# Side-chain changes in a minibinder against a Desulfovibrionaceae Hpt protein

Target, the Hpt protein or one domain of it: MTDSIFDSHQFLQSLAGDEELAHELLGAFMEDSPERKKALAQALDENDAEKASKLAHSLKGMCGVVRAKPLVDVALLMENSARENDLETTKTHFSEFTVKLDKAHEEMKTFSQG

Starting binder, 74 residues: SEELAALLGGVSEEETDEVERRVKELLREKPTAEIEAIADVAFKVIAKLRETKNREYYIRAQRAIALIERYVAQ

In silico complex, binder last:
């Protein structure tokens, strides 16, 4: 297992080397993922398990498209625990997701500038 | 008309409706989290296409559709 969250090589490979589409998808991810995470935090504060599960599902898809497997794994854990109405566990996963998302954003910025 | 828009280098409303319809079809066929995420991006690109009629956005929408089709085939 590597320390990186964002696998840029796999990401470009998944797009058959289409750099314009890669830029579009990363731009959307970096713009939308903070807003979606904020909405998930609010759902957890409100004890809204159904909304939390739906938002975790959305984040899981976004992370999958950009090939951030460690984020996909944590988002899946959040989705499942929220679906079971276990928001204490979901909040624990949310903390882990937050740390990994921050790292992924830094890696994506480096990739976009390189 | 659509013919006039094409003559001026713009993308017609019919062409725009076609790409939007295709994204909706694929999303209905296999609404996985990844396909939903790509579809969201495609809809934003299509909104830009409808506003500007710029062929660059049409091409980007077609690329997003192709990506969704690859996910559907998995």
């Amino acid at each position: 297992m590597t320390d990186s969250i964002f696998d840029s090589h796999q990401f470009l490979q998944s797009l058959a080397g289409d750099e314009e589409l890669a830029h579009e998808l990363l731009g959307a991810f970096m713009e939308d993922s903070p807003e979606r995470k904020k909405a998930l935090a609010q759902a957890l504060d409100e004890n809204d398990a159904e909304k939390a599960s739906k938002l975790a599902h959305s984040l899981k898809g976004m992370c999958g498209v950009v090939r951030a497997k460690p984020l996909v794994d944590v988002a899946l854990l959040m989705e499942n625990s929220a679906r079971e109405n276990d928001l204490e566990t979901t909040k624990t996963h949310f903390s882990e997701f937050t740390v990994k998302l921050d790292k992924a954003h830094e890696e994506m910025k480096t990739f976009s500038q390189g | 008309s659509e013919e006039l828009a094409a003559l001026l280098g713009g993308v017609s409303e019919e062409e725009t409706d076609e790409v939007e319809r295709r994204v909706k079809e694929l999303l209905r066929e296999k609404p996985t989290a990844e396909i939903e995420a790509i579809a969201d991006v495609a809809f934003k690109v299509i909104a830009k296409l409808r506003e500007t009629k710029n062929r660059e956005y049409y091409i980007r929408a077609q690329r997003a559709i192709a990506l969704i089709e690859r996910y559907v085939a998995q």

The site was largely helical. In the starting design, binder helix 3 lay against target H57, G61, M62, G64 and V65 and extended to A28 and D32. Binder helix 4 met target leucines L15, L21 and L25, the acidic E20 and E24, and the loop residue R67.

All structures and binding outcomes here were computed, and none was measured in an assay. Each mutant was made from, and compared with, the best design so far, called the baseline.

## 1. A33H

Binder A33, in helix 3, rested against target H57. Introducing A33H was predicted to lower binding sharply. No reliable bound arrangement emerged, possibly because the imidazole ring needed more room than the methyl group it replaced. The starting design remained the baseline.

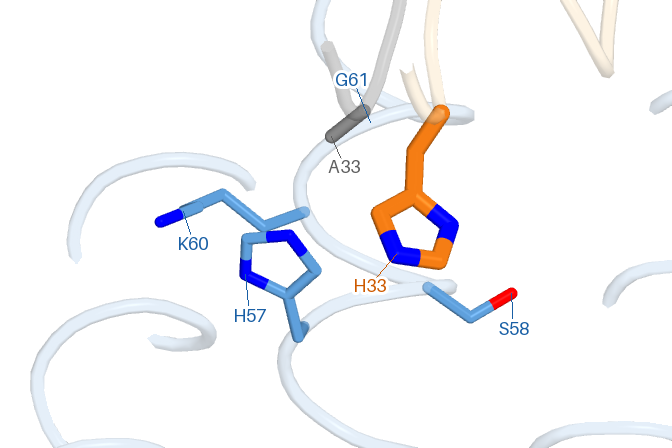
A33H with target H57, S58, K60 and G61; close-ups show the old side chain in gray, the new one in orange and target residues in blue. The close-ups each come from a single predicted structure, whose polar contacts are dashed; only those that persist from model to model count as bonds in the text.

## 2. A33E

A33E placed an acid at the same contact with target H57. According to the prediction, it made the binder worse at holding the target. The glutamate touched target H57 and G61 and formed a salt bridge with K60. These additions apparently did not repay the cost of fitting a larger, charged group there.

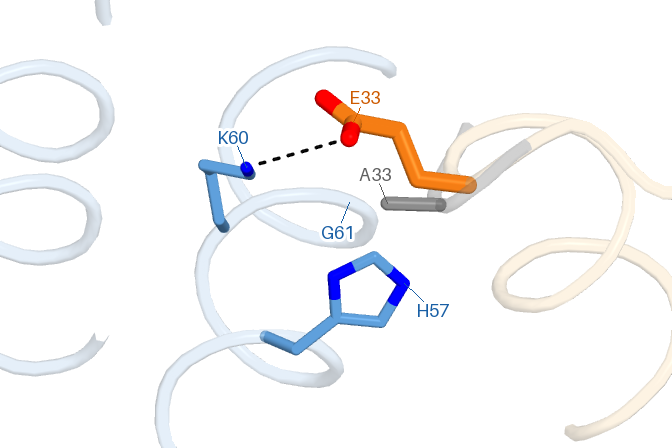
A33E with target H57, K60 and G61.

## 3. R63I

Binder R63, in helix 4, lay against target E20 and formed a salt bridge with it. Compared with the baseline, R63I produced much looser predicted binding. The binder could not be placed with confidence. A short, branched hydrocarbon was probably a poor partner for this acidic patch.

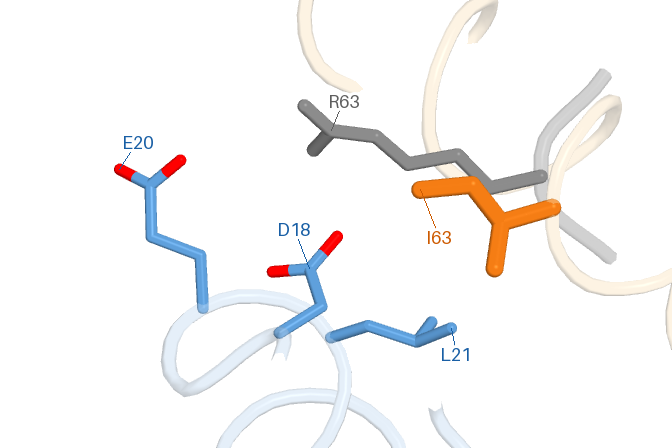
R63I beside target D18, E20 and L21.

## 4. V41I

V41I added one carbon where binder helix 3 touched target A28. For predicted binding, the change was beneficial, and it entered the baseline. Isoleucine kept the A28 contact, while binder L67 lost its contact with target L21. Fuller packing over the small alanine was plausible, but the contacts alone did not explain the gain.

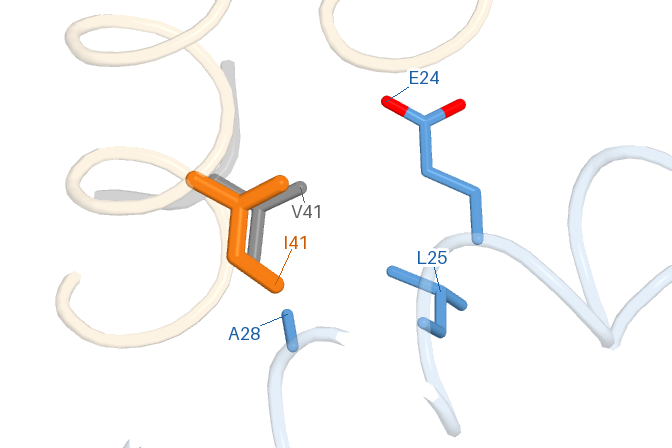
V41I with target E24, L25 and A28.

## 5. R60H

Binder R60, in helix 4, lay along target E24 and paired with its charge. With R60H in place, the binder was predicted to underperform the baseline by a wide margin. Histidine still touched E24, and binder R63 gained packing against target E20, but the E24 salt bridge disappeared. Shorter and mostly uncharged, histidine likely could not replace arginine in that pair.

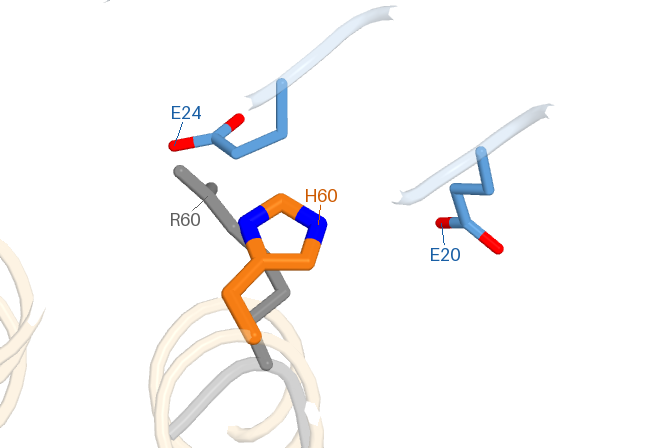
R60H near target E20 and E24.

## 6. I38L

Binder I38, in helix 3, made a nonpolar contact with target V65. Introducing I38L left predicted binding essentially intact, and the baseline kept isoleucine. Leucine also met V65, suggesting that either branching pattern suited a side chain of this size. Elsewhere, binder R63 gained packing against target E20, while binder R60 lost packing against target E24.

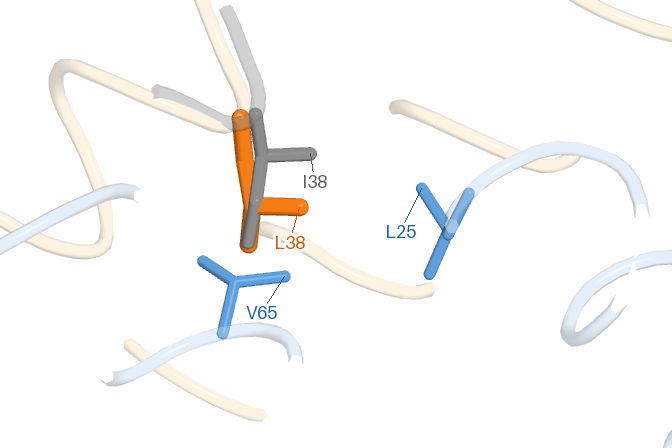
I38L with target L25 and V65.

## 7. E34Y

Binder E34, in helix 3, lay across target G64 and V65. According to the prediction, E34Y made the binder far worse at holding the target. No dependable complex was obtained. The rigid ring may have fitted poorly against the target helix, or the lost negative charge may have mattered.

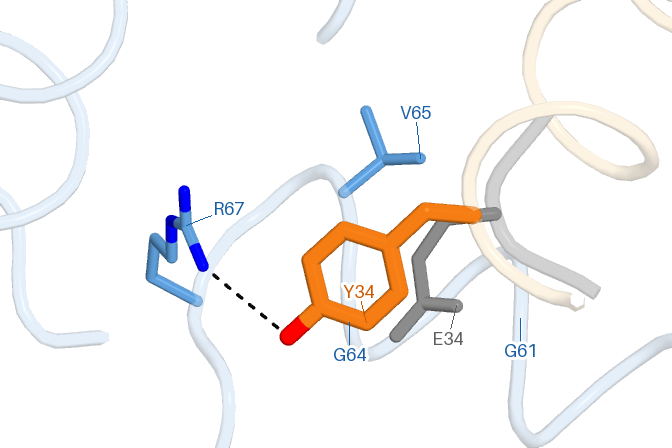
E34Y beside target G61, G64, V65 and R67.

## 8. E34S

E34S put a small polar residue at the same contact with target G64 and V65. Relative to the baseline, it produced far looser computed binding. The binder's placement was again uncertain. Excess bulk could not explain this result, which pointed to a need for glutamate's reach, its charge or both.

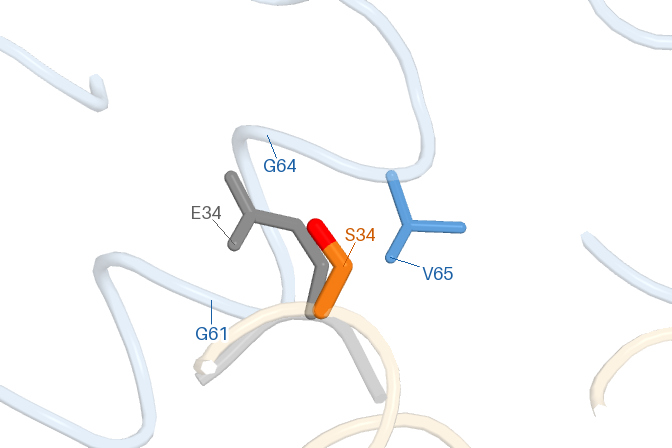
E34S with target G61, G64 and V65.

## 9. A33L

A33L enlarged the binder's nonpolar side chain at target H57. For predicted binding, the change was very harmful, and no well-defined complex emerged. Aromatic, acidic and aliphatic replacements had all fared worse than alanine, making limited space the simplest explanation.

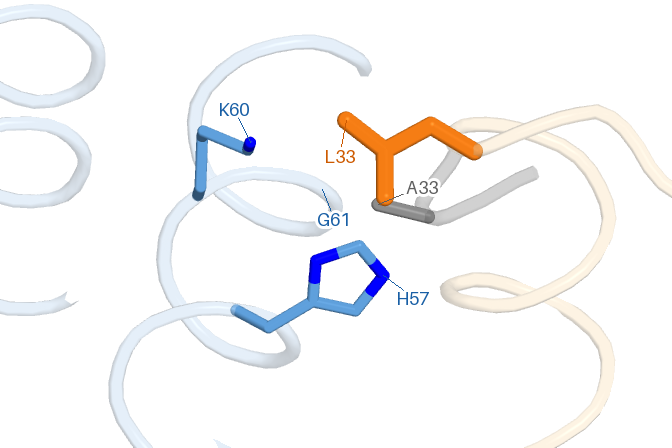
A33L near target H57, K60 and G61.

## 10. A64L

Binder A64, in helix 4, had no consistent contact with the target. With A64L in place, the binder outperformed the baseline in the prediction, and the change was carried forward alongside V41I. The new leucine reached target L21, and binder E34 gained a contact with target G61. The longer side chain probably covered hydrophobic surface that alanine could not reach.

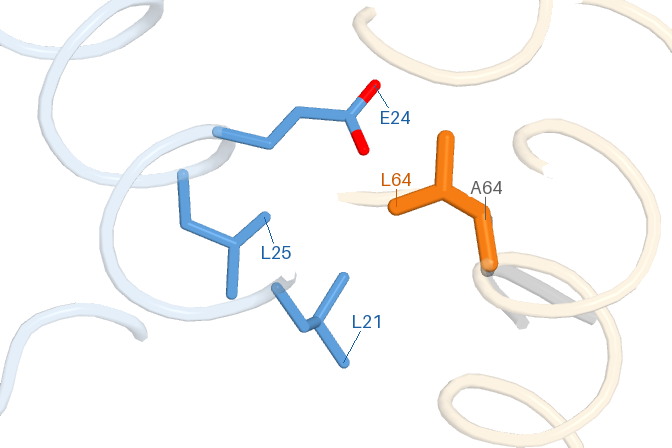
A64L with target L21, E24 and L25.

## 11. A37Y

Binder A37, in helix 3, sat against target G61 and M62. Introducing A37Y left modelled binding about the same, so alanine stayed. Tyrosine hydrogen-bonded to target D32 and the backbone of A28 and F29, and pressed against D32, M62 and V65. The cost of removing water from polar groups may have offset these extra interactions.

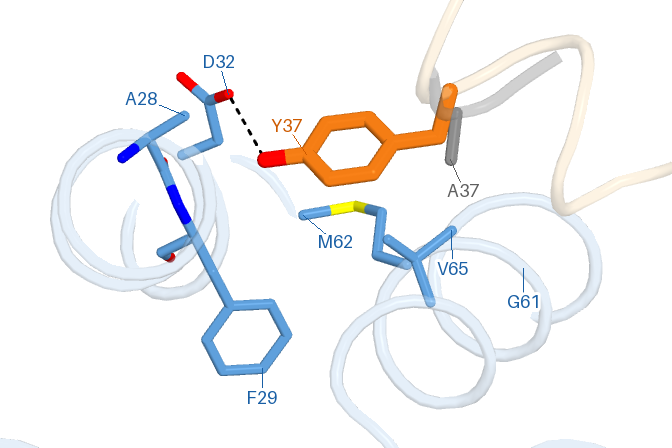
A37Y among target A28, F29, D32, G61, M62 and V65.

## 12. E34N

Binder E34 now contacted target G61, G64 and V65. According to the prediction, E34N weakened the binder's hold on the target. Asparagine only grazed those residues and target K60, suggesting that the shorter, neutral amide could not sustain glutamate's packing.

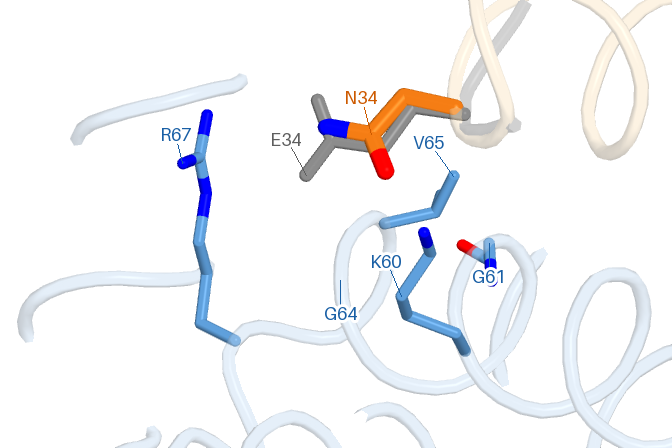
E34N with target K60, G61, G64, V65 and R67.

## 13. E34K

E34K reversed the charge of the binder residue covering target G61, G64 and V65. Compared with the baseline, it produced much looser predicted binding. Lysine still met G64 and V65 but brought its positive charge close to target R67. Repulsion was the likely penalty, so length alone seemed insufficient here.

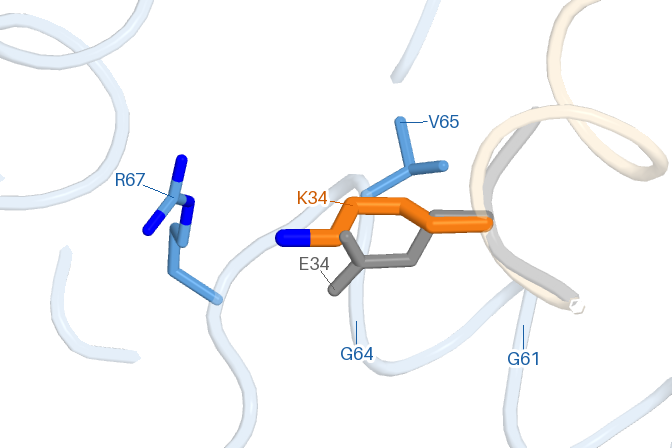
E34K beside target G61, G64, V65 and R67.

## 14. I38W

I38W placed a large aromatic group where binder isoleucine touched target V65. For computed binding, it was strongly detrimental. Tryptophan contacted target L25, F29, V65 and V66, and the binder shifted. Binder D40, L67 and R70 gained interactions with target R36, L25 and the L15 backbone, respectively. Binder I41, R63 and L67 lost theirs with target A28, D18 and L15. The ring probably wedged the binder out of a better overall fit.

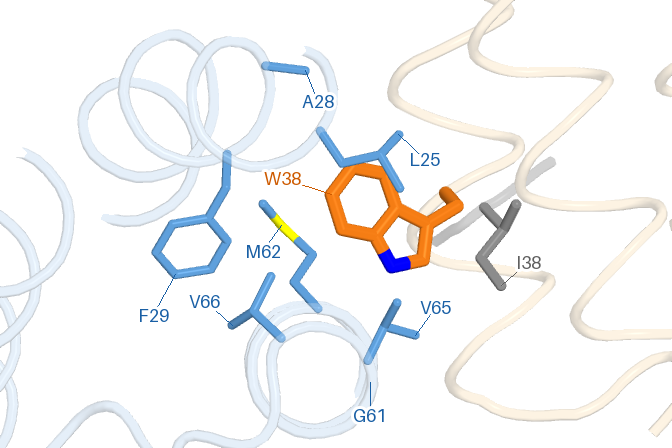
I38W among target L25, A28, F29, G61, M62, V65 and V66.

## 15. V45G

Binder V45, in helix 3, only brushed target E24. With V45G in place, the binder roughly matched the baseline in predicted binding, and the change was not kept. Glycine made no lasting contact, and binder R60 lost its salt bridge with target E24. The contacts did not explain why that loss was tolerated here but accompanied a large drop with R60H.

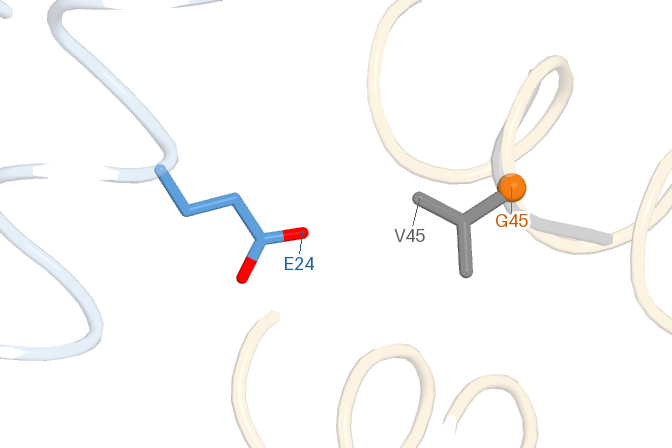
V45G near target E24.

## 16. R63K

In the baseline, binder R63 formed salt bridges with target D18 and E20. Introducing R63K left predicted binding largely unchanged, and arginine was retained. Lysine paired only with D18. Together with R63I, this suggested that a flexible, positive side chain mattered more than the exact pairing.

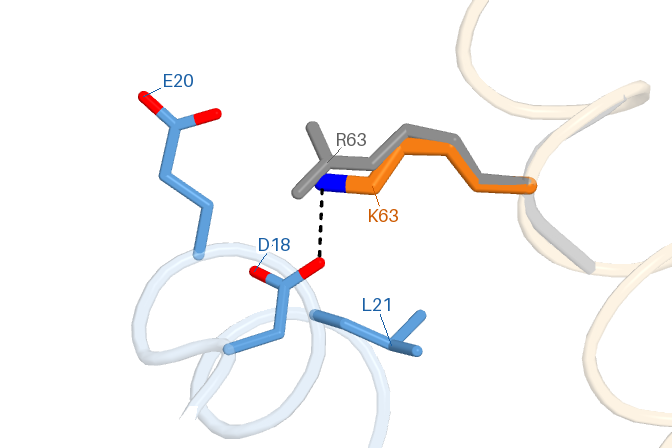
R63K with target D18, E20 and L21.

## 17. D40G

Binder D40, in helix 3, had no regular partner on the target. According to the prediction, D40G made the binder neither appreciably better nor worse at holding the target, and the baseline stood. Glycine also lacked a partner, although binder L67 gained contacts with target L21 and L25. The aspartate appeared to contribute little to the interface.

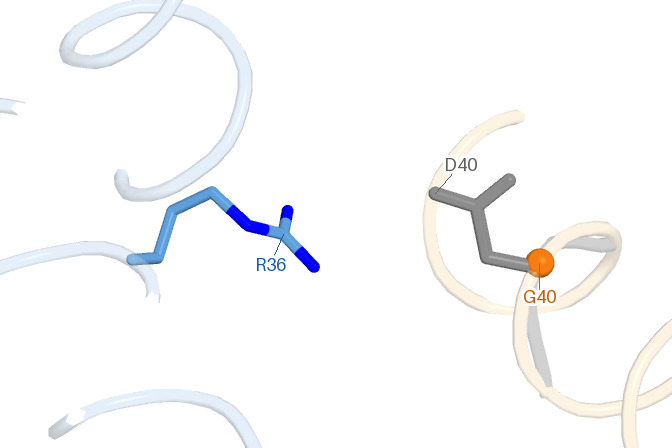
D40G with target R36.

## 18. Y71V

Binder Y71, in helix 4, hydrogen-bonded to target R67. Compared with the baseline, Y71V produced looser modelled binding. Valine, short and lacking a hydroxyl, made no persistent contact. Binder E34 gained a salt bridge with target R67 but lost its packing against G61, an exchange that apparently did not make up for the tyrosine.

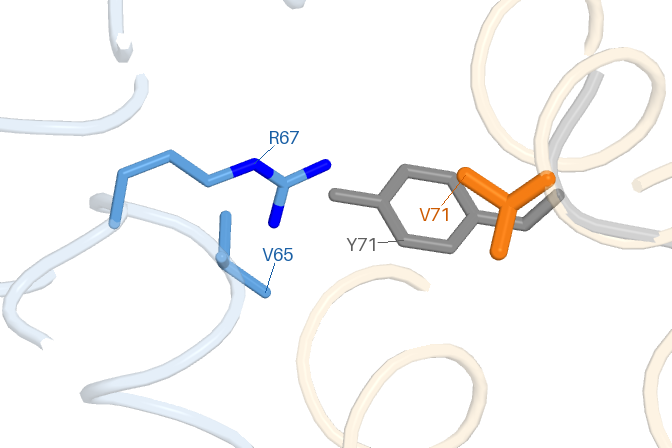
Y71V beside target V65 and R67.

## The resulting design and what the target favored

The best design carried V41I and A64L. It was predicted to bind far better than the starting design, and its interface was modelled with confidence.

Final sequence: SEELAALLGGVSEEETDEVERRVKELLREKPTAEIEAIADIAFKVIAKLRETKNREYYIRAQRLIALIERYVAQ

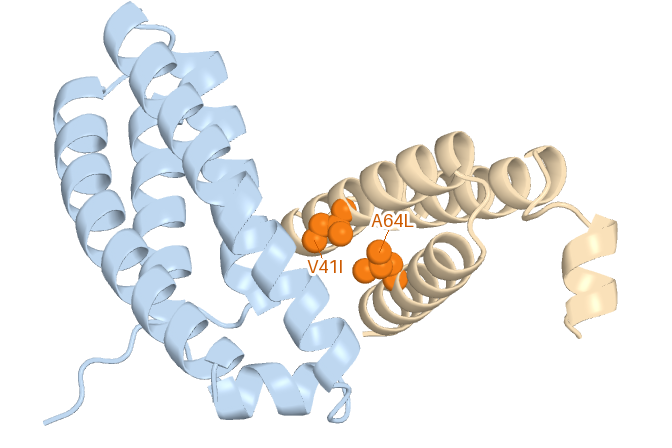
The final complex, with the target in pale blue, the binder in pale orange and the side chains changed by V41I and A64L as orange spheres.

The predictions favored medium-sized aliphatic side chains at the nonpolar contacts: isoleucine at binder position 41 against target A28, leucine at 64 against target L21, and isoleucine or leucine at 38 against target V65. Alanine was preferred at binder position 33, beside target H57, whereas position 37 accepted alanine or tyrosine.

Around these contacts, they favored glutamate at binder position 34 over target G61, G64 and V65, arginine at 60 facing target E24, arginine or lysine at 63 near target D18 and E20, and tyrosine at 71 for target R67. Binder E36, K44, L67 and R70 also engaged target H57, D32, L15 and the S14 backbone, respectively, but were never varied. Binder positions 40 and 45 tolerated glycine without benefit.

The predictions argued against enlarging binder position 33, placing tryptophan at 38, replacing the glutamate at 34, trading the arginines at 60 and 63 for shorter, uncharged residues, and shortening 71 to valine. Additional contacts alone were not a dependable sign of better predicted binding.